Side-chain replacements in a nanobody against a Chloroflexota histidine kinase

The site posed a problem of mixed chemistry. An exposed loop offered backbone carbonyls and small nonpolar surfaces among charged side chains, with acidic and basic residues on the helices nearby. A binder had to cover the nonpolar parts while repaying polar groups for the water they lost. The target was a histidine kinase from Chloroflexota, possibly just one domain of it. All structures and binding effects were computed, and none was measured.

Target sequence: MTTVSPSTQEARILVVEDDPNNRLVITRLLRLAGVAPENIFETESDAAEYLRAHLPDGVDLVLLDLQLPKKDGYEILQELRDDPIWTKLRVVALTANVMRQDVERARAAGFDGFIGKPIDGRRFSDVLHRLLGGESVWTVM

Starting nanobody: QVQLVESGGALVQPGGSLRLSCAASGFTVGDYYMRWYRQAPGKEREWVAGMYAGSGVTSYEDSVKGRFTISRDDARNTVYLQMNSLKPEDTAVYYCNVFVGGNYWGQGTQVTVSS

This is the structural model for those sequences.
Amino acid sequence: MTTVSPSTQEARILVVEDDPNNRLVITRLLRLAGVAPENIFETESDAAEYLRAHLPDGVDLVLLDLQLPKKDGYEILQELRDDPIWTKLRVVALTANVMRQDVERARAAGFDGFIGKPIDGRRFSDVLHRLLGGESVWTVM
Amino acid sequence: QVQLVESGGALVQPGGSLRLSCAASGFTVGDYYMRWYRQAPGKEREWVAGMYAGSGVTSYEDSVKGRFTISRDDARNTVYLQMNSLKPEDTAVYYCNVFVGGNYWGQGTQVTVSS
């Protein structure tokens, strides 16, 4: 049964990103949007394993960079979807590949949203709030 | 059905060059993240290089940067690994890999760098 999503301040967010500079940018944007720092979690590529080891109660949103060198972001999504504990997590793709076919592949694979990189800092707070409210946001800019 | 077939592995001397090929079928190489891995005897398989879908942005493991180049030929549905300035530590079985609803690997091609 779906419940009302948490406020931005209460939201627990996992960032899956291997580049430390990209992680800093994303976490700064999350904090500026009002996410409490203690609710921002980071891992490089092992989302399902990280969740089991460190966050057994889950998160409200996963932000997943599709361009990871050692493991395909679509593979990481499938690992989450194949896991009976994590299959319903909301997972939003982050990617520089923003052509219509890239968006359609992400939708067909079962992502719950799509954010094009570079992330527009002026709009990120609104995009995040809509995602946390249960809306599927598919933005390339 | 998805299939990957590597070729081009050989015995070469240090400083030499090789080009590996990965012929793909069952999918279009330009639509997926194509990767090369290698496995030396007694070691775990390690990522070497990748080429992202679409524009073909490339990424490399640090020890091969500047020496190895991944490329693709969309007309032949084939991915290449150009390996220059080869060193004995590059000796390994090289594998091509793609994720298309599941992980697919070729059988590998042996590269041996030895005097």
């Amino acid at each position: 049964m779906t419940t009302v999503s948490p406020s931005t301040q209460e939201a627990r967010i996992l960032v899956v990103e291997d580049d430390p500079n990209n992680r800093l940018v994303i976490t700064r944007l999350l904090r500026l949007a009002g996410v409490a720092p203690e609710n921002i979690f980071e891992t490089e590529s092992d989302a399902a394993e990280y969740l089991r080891a460190h966050l057994p109660d889950g998160v409200d949103l996963v932000l997943l960079d599709l361009q990871l060198p050692k493991k395909d972001g679509y593979e990481i999504l499938q690992e989450l979807r194949d896991d009976p504990i994590w299959t319903k997590l909301r997972v939003v793709a982050l990617t520089a590949n923003v052509m219509r076919q890239d968006v359609e592949r992400a939708r067909a694979a079962g992502f719950d949203g799509f954010i094009g990189k570079p992330i527009d800092g002026r709009r990120f707070s609104d995009v995040l709030h809509r995602l946390l409210g249960g809306e599927s946001v598919w933005t390339v800019m | 059905q998805v299939q990957l077939v590597e070729s081009g592995g050989a015995l070469v001397q240090p400083g030499g060059s090789l080009r590996l090929s990965c012929a793909a079928s069952g999918f279009t190489v330009g639509d997926y993240y194509m990767r090369w891995y290698r496995q030396a005897p007694g070691k775990e398989r390690e990522w070497v290089a990748g080429m992202y879908a679409g524009s073909g942005v490339t990424s490399y493991e640090d020890s091969v940067k500047g020496r190895f180049t991944i490329s693709r030929d969309d007309a032949r549905n084939t991915v290449y690994l150009q390996m220059n300035s080869l060193k004995p530590e590059d000796t390994a079985v090289y594998y091509c890999n793609v994720f298309v609803g599941g992980n697919y690997w070729g059988q590998g091609t042996q590269v041996t760098v030895s005097s």

Residues were numbered sequentially along each chain, without an antibody numbering scheme. In the starting model, binder Y33, R35, Y37, W47 and Y52 hydrogen-bonded to the backbone of the target loop spanning Q67 to D72. Binder F99 lay against target D72, Y74, E75 and Q78, binder R35 and N103 engaged target E75, and binder Y32 rested on target R105. Each candidate was compared with the parent sequence, meaning the best design up to that point.

Under V57R, in CDR2, predicted binding to the target was better. The valine had made no steady contact, whereas the arginine just reached target Q67. A long polar side chain may suit this edge of the loop, although so light a touch explained little. V57R was carried forward.

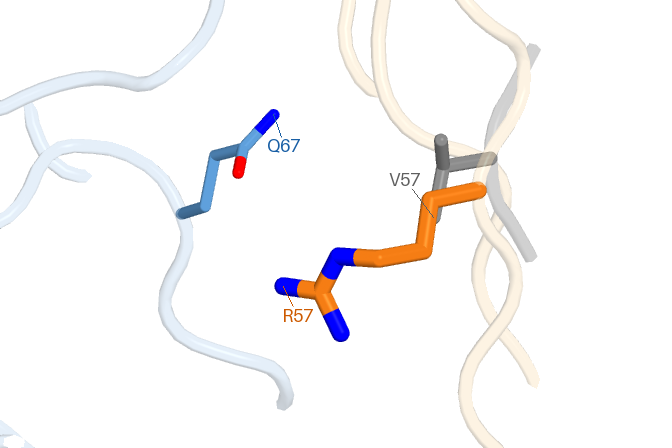
V57R beside target Q67, with the old side chain in gray, the new one in orange and target residues in blue. These views use one predicted model apiece and draw its polar contacts as dashes; the text counts only contacts that most of the models share.

The sequence containing Y33K in CDR1 and A53N in CDR2 was predicted to bind much more loosely. Binder Y33 had covered target P69 and D72 and hydrogen-bonded to the P69 backbone, while the backbone of binder A53 had bonded to target N97. The candidate had no reliable pose. Lysine lacks a flat face to lay against proline, but either replacement could have been responsible. The parent sequence was kept.

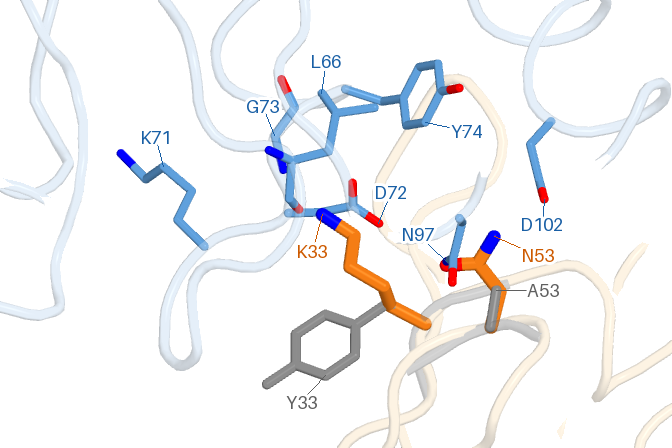
Y33K and A53N laid onto the parent pose, near target D72, Y74 and N97.

Against the parent sequence, D31H in CDR1 with Y52F in CDR2 was logged as better in predicted binding. Histidine, like aspartate, only grazed target Q101 and R105. Phenylalanine kept the tyrosine's packing on target Q67 and L68 while giving up a hydrogen bond to the Q67 backbone. The ring thus seemed to matter more than its hydroxyl, though the gain could not be assigned to either change. Both were carried forward.

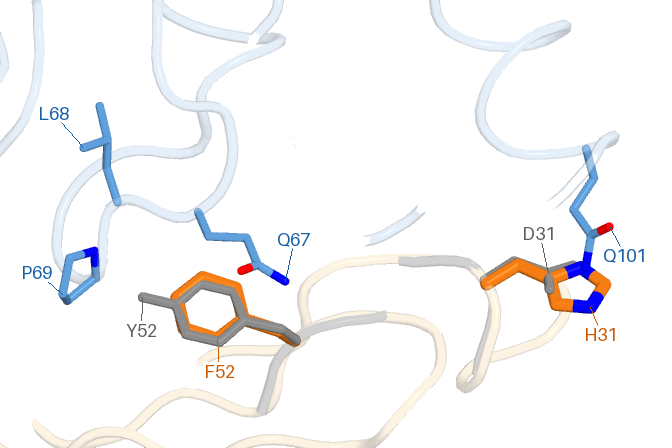
Y52F and D31H with target Q67, L68, P69 and Q101.

Under Y33I, predicted binding was far worse. Isoleucine lay against target Q67, abandoning the tyrosine's contacts with P69 and D72. Binder R35 also shifted: it gained backbone bonds to target L68 and P69 and packing on K70, but lost its K70 backbone bond and its salt bridge to E75. A branched aliphatic group apparently could not stand in for the phenol, and the disturbance spread to a neighbor. The replacement was dropped.

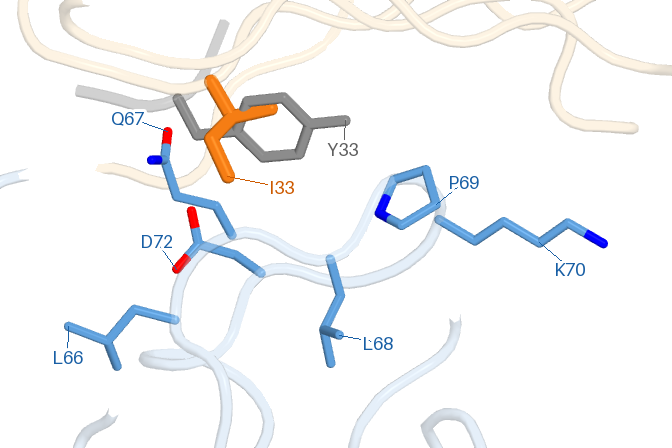
Y33I beside target Q67, P69, K70 and D72.

The sequence containing H31Y in CDR1 and S59N in CDR2 was expected to bind more loosely. Binder position 31 still only brushed target Q101 and R105, and asparagine sat against target P69 as serine had. The contacts did not explain the loss, and neither replacement was kept.

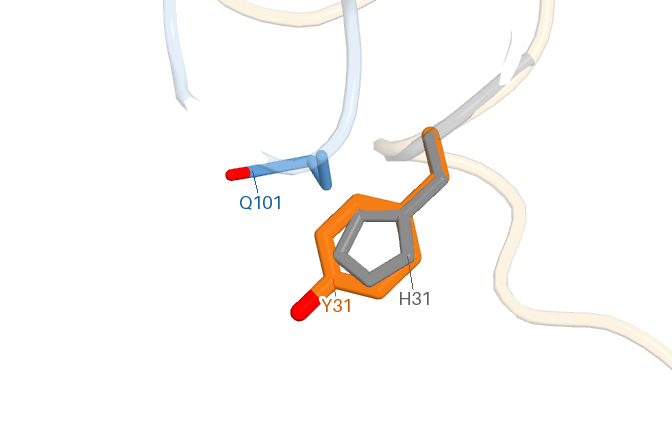
H31Y near target Q101.

Y32L in CDR1 with N103V in CDR3 came out far worse than the parent sequence in predicted binding. The tyrosine had rested on target R105, and the asparagine had hydrogen-bonded to target E75. No dependable pose emerged. The pair removed both a ring suited to arginine and a donor suited to glutamate, so their shares of the loss were unknown. Both were discarded.

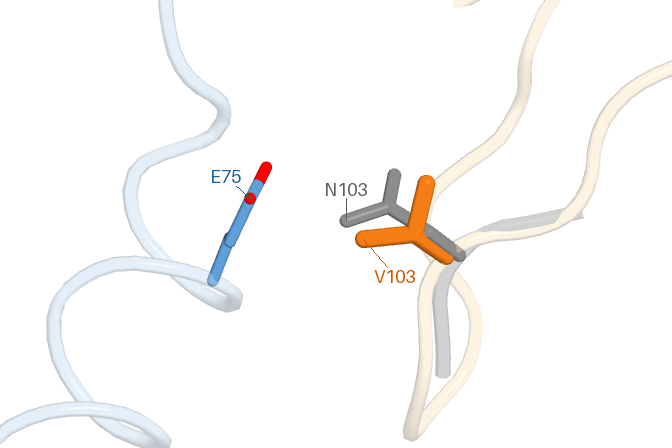
N103V laid onto the parent pose beside target E75.

Under N103S alone, modelled binding was worse. The hydrogen bond to target E75 gave way to a marginal contact. Serine can donate a hydrogen bond, but it was probably too short to do so here. Asparagine stayed.

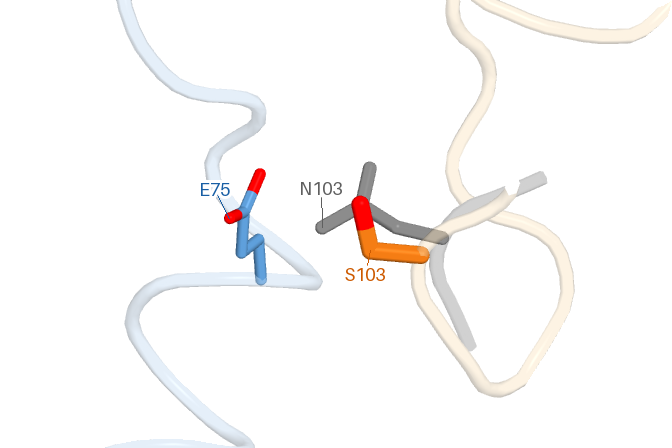
N103S beside target E75.

The sequence containing Y33W was predicted to bind far more loosely. The model could not place it with confidence, leaving no new contacts to compare with those of tyrosine at target P69 and D72. Aromatic character alone was evidently insufficient: the indole may have been too bulky, or its donor badly positioned for the loop backbone. The parent sequence stood.

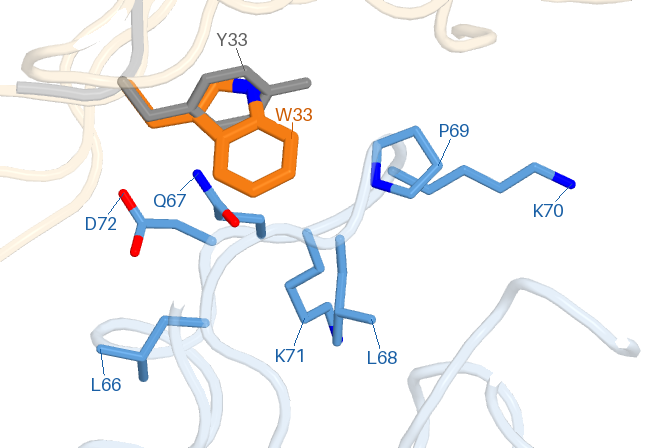
Y33W alongside the target loop, including P69, K70 and D72.

Relative to the parent sequence, Y32R with Y33G was logged as far worse in predicted binding. The rings that had covered target R105, P69 and D72 were both gone, and the pose was uncertain. Arginine may have been repelled by R105, while glycine left no side chain to cover the loop. These effects could not be separated, and the pair was dropped.

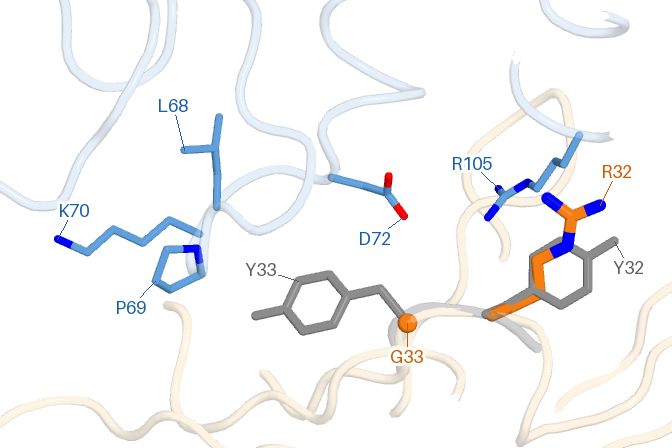
Y33G and Y32R laid onto the parent pose, with target P69, D72 and R105.

Under Y33D and A53S, computed binding was far worse, with no trustworthy pose. Aspartate would have put a negative charge where tyrosine had lain against target D72, a plausible source of repulsion. Serine could in principle have kept the backbone bond from binder position 53 to target N97, but it was not tested alone. Neither was retained.

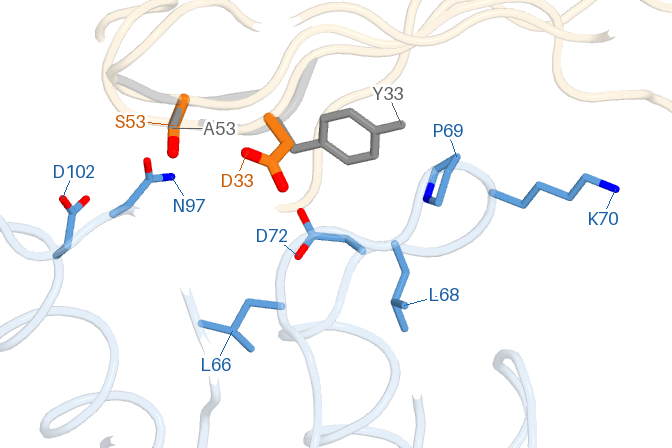
Y33D and A53S laid onto the parent pose, near target P69, D72 and N97.

The sequence containing Y32F in CDR1 and F99W in CDR3 was expected to bind much more loosely. Binder Y32 had rested on target R105. Binder F99 had fitted against target D72, Y74, E75 and Q78, with a backbone bond to R105. The candidate found no convincing placement. Tryptophan may have overfilled that space, although the missing hydroxyl at position 32 could also have mattered. The parent sequence was unchanged.

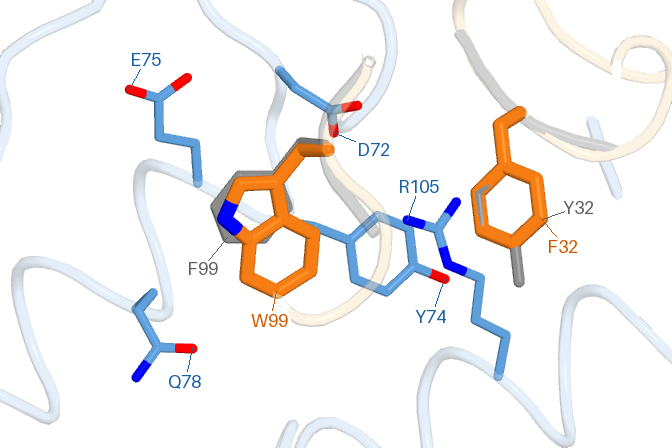
F99W and Y32F laid onto the parent pose, with target D72, Y74, E75, Q78 and R105.

R35K in CDR1 with A53E in CDR2 ranked above the parent sequence in predicted binding. Lysine preserved both the hydrogen bond to the target K70 backbone and the salt bridge to E75. Glutamate hydrogen-bonded to target N97, which alanine had reached through its backbone. Meanwhile, binder Y33 moved its backbone partner from target P69 to K70, and framework Y37 and W47 lost their bonds to the loop. The smaller cation may have let the loop settle differently, but neither change was isolated. Both were carried forward.

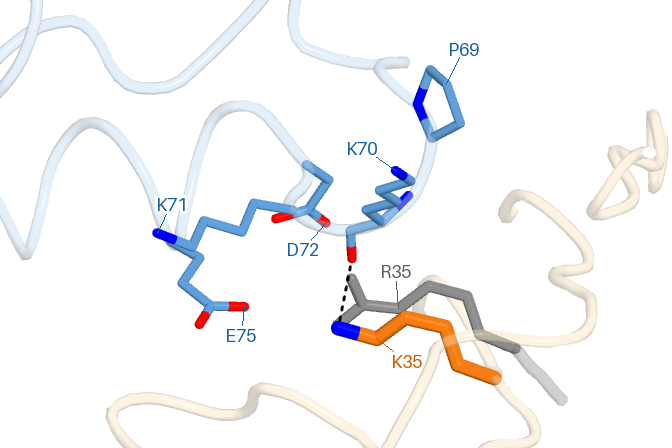
R35K with target P69, K70, D72 and E75.

Under N103Q, predicted binding was better. Glutamine kept the hydrogen bond to target E75. Elsewhere, binder K35 gained packing on target K70, and binder E53 lost a bond to N97. Taken with the serine result, this suggested that reach mattered, with the extra methylene perhaps letting the amide meet E75 more comfortably. N103Q joined the parent sequence.

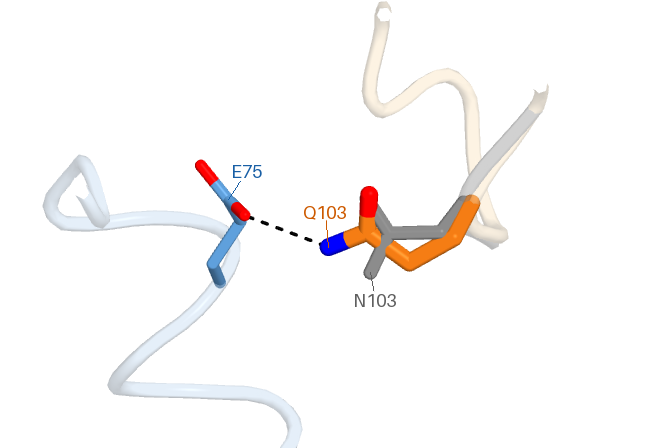
N103Q beside target E75.

The sequence containing Y32S was predicted to bind more loosely. Serine scarcely reached target R105, which the tyrosine ring had covered, and binder K35 lost its packing on target K70. This single replacement supported the idea that a broad side chain against the arginine was useful. Tyrosine stayed.

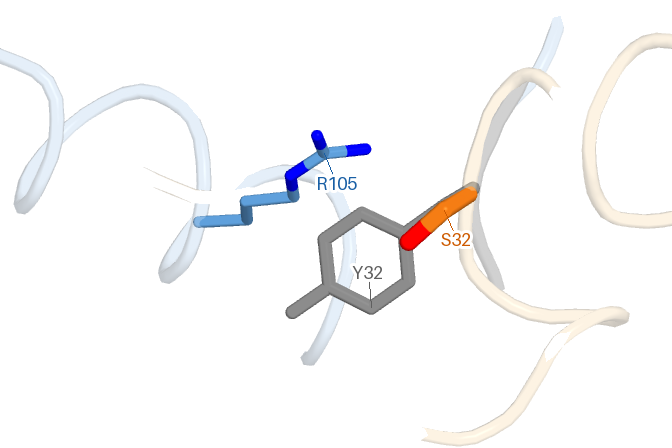
Y32S beside target R105.

Against the parent sequence, Y33D with S59L was logged as far worse in predicted binding. Binder Y33 had covered target P69 and D72 and bonded to the K70 backbone, while binder S59 had only skimmed P69. No reliable pose was found. The result matched the earlier candidate carrying Y33D, making the aspartate the likelier cause, though leucine was not cleared. Both were dropped.

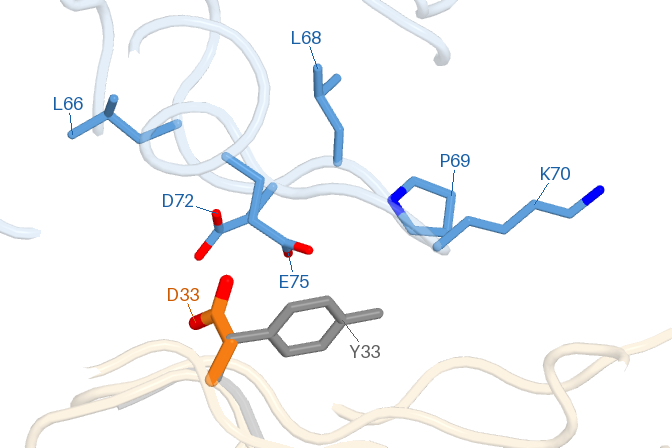
Y33D laid onto the parent pose, near target P69, K70, D72 and E75.

The best design overall carried D31H, R35K, Y52F, A53E, V57R and N103Q. It was predicted to bind far better than the starting nanobody, with a confidently modelled interface.

Final sequence: QVQLVESGGALVQPGGSLRLSCAASGFTVGHYYMKWYRQAPGKEREWVAGMFEGSGRTSYEDSVKGRFTISRDDARNTVYLQMNSLKPEDTAVYYCNVFVGGQYWGQGTQVTVSS

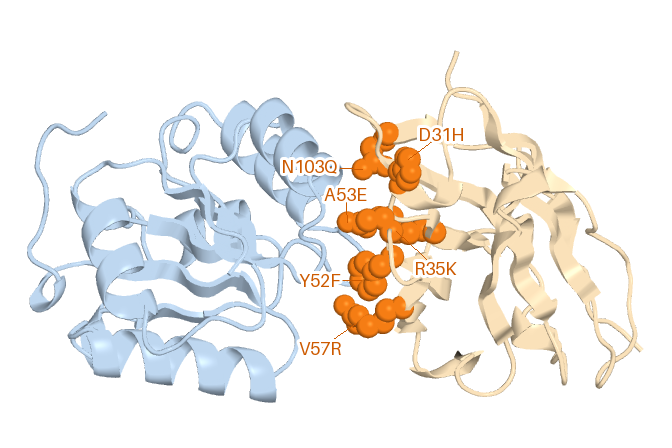
The whole final complex, with the target in pale blue, the binder in pale orange and side chains that differ from the start as orange spheres.

The predictions favored a binder that covered the target loop with aromatic rings and met target E75 with polar partners. Tyrosine at binder position 33 had the strongest support, lying on target P69 and D72 and bonding to the K70 backbone. Binder W47 on target P69 and K70, F52 on Q67 and L68, F99 on Y74, E75 and Q78, and Y32 on R105 completed the packing. Target E75 was best served by a cation at binder position 35, lysine in the best design, and by the longer amide of glutamine at 103. At the rim, binder R57 was favored and ended up bonded to the target Q67 backbone. Binder H31 and E53 made their final bonds through the backbone, so the case for those side chains was weaker, and E53 sat near the like charge of target D72. The predictions argued against replacing Y33, even with another aromatic residue, against shrinking position 32 or 103 to serine and, less certainly, against enlarging F99.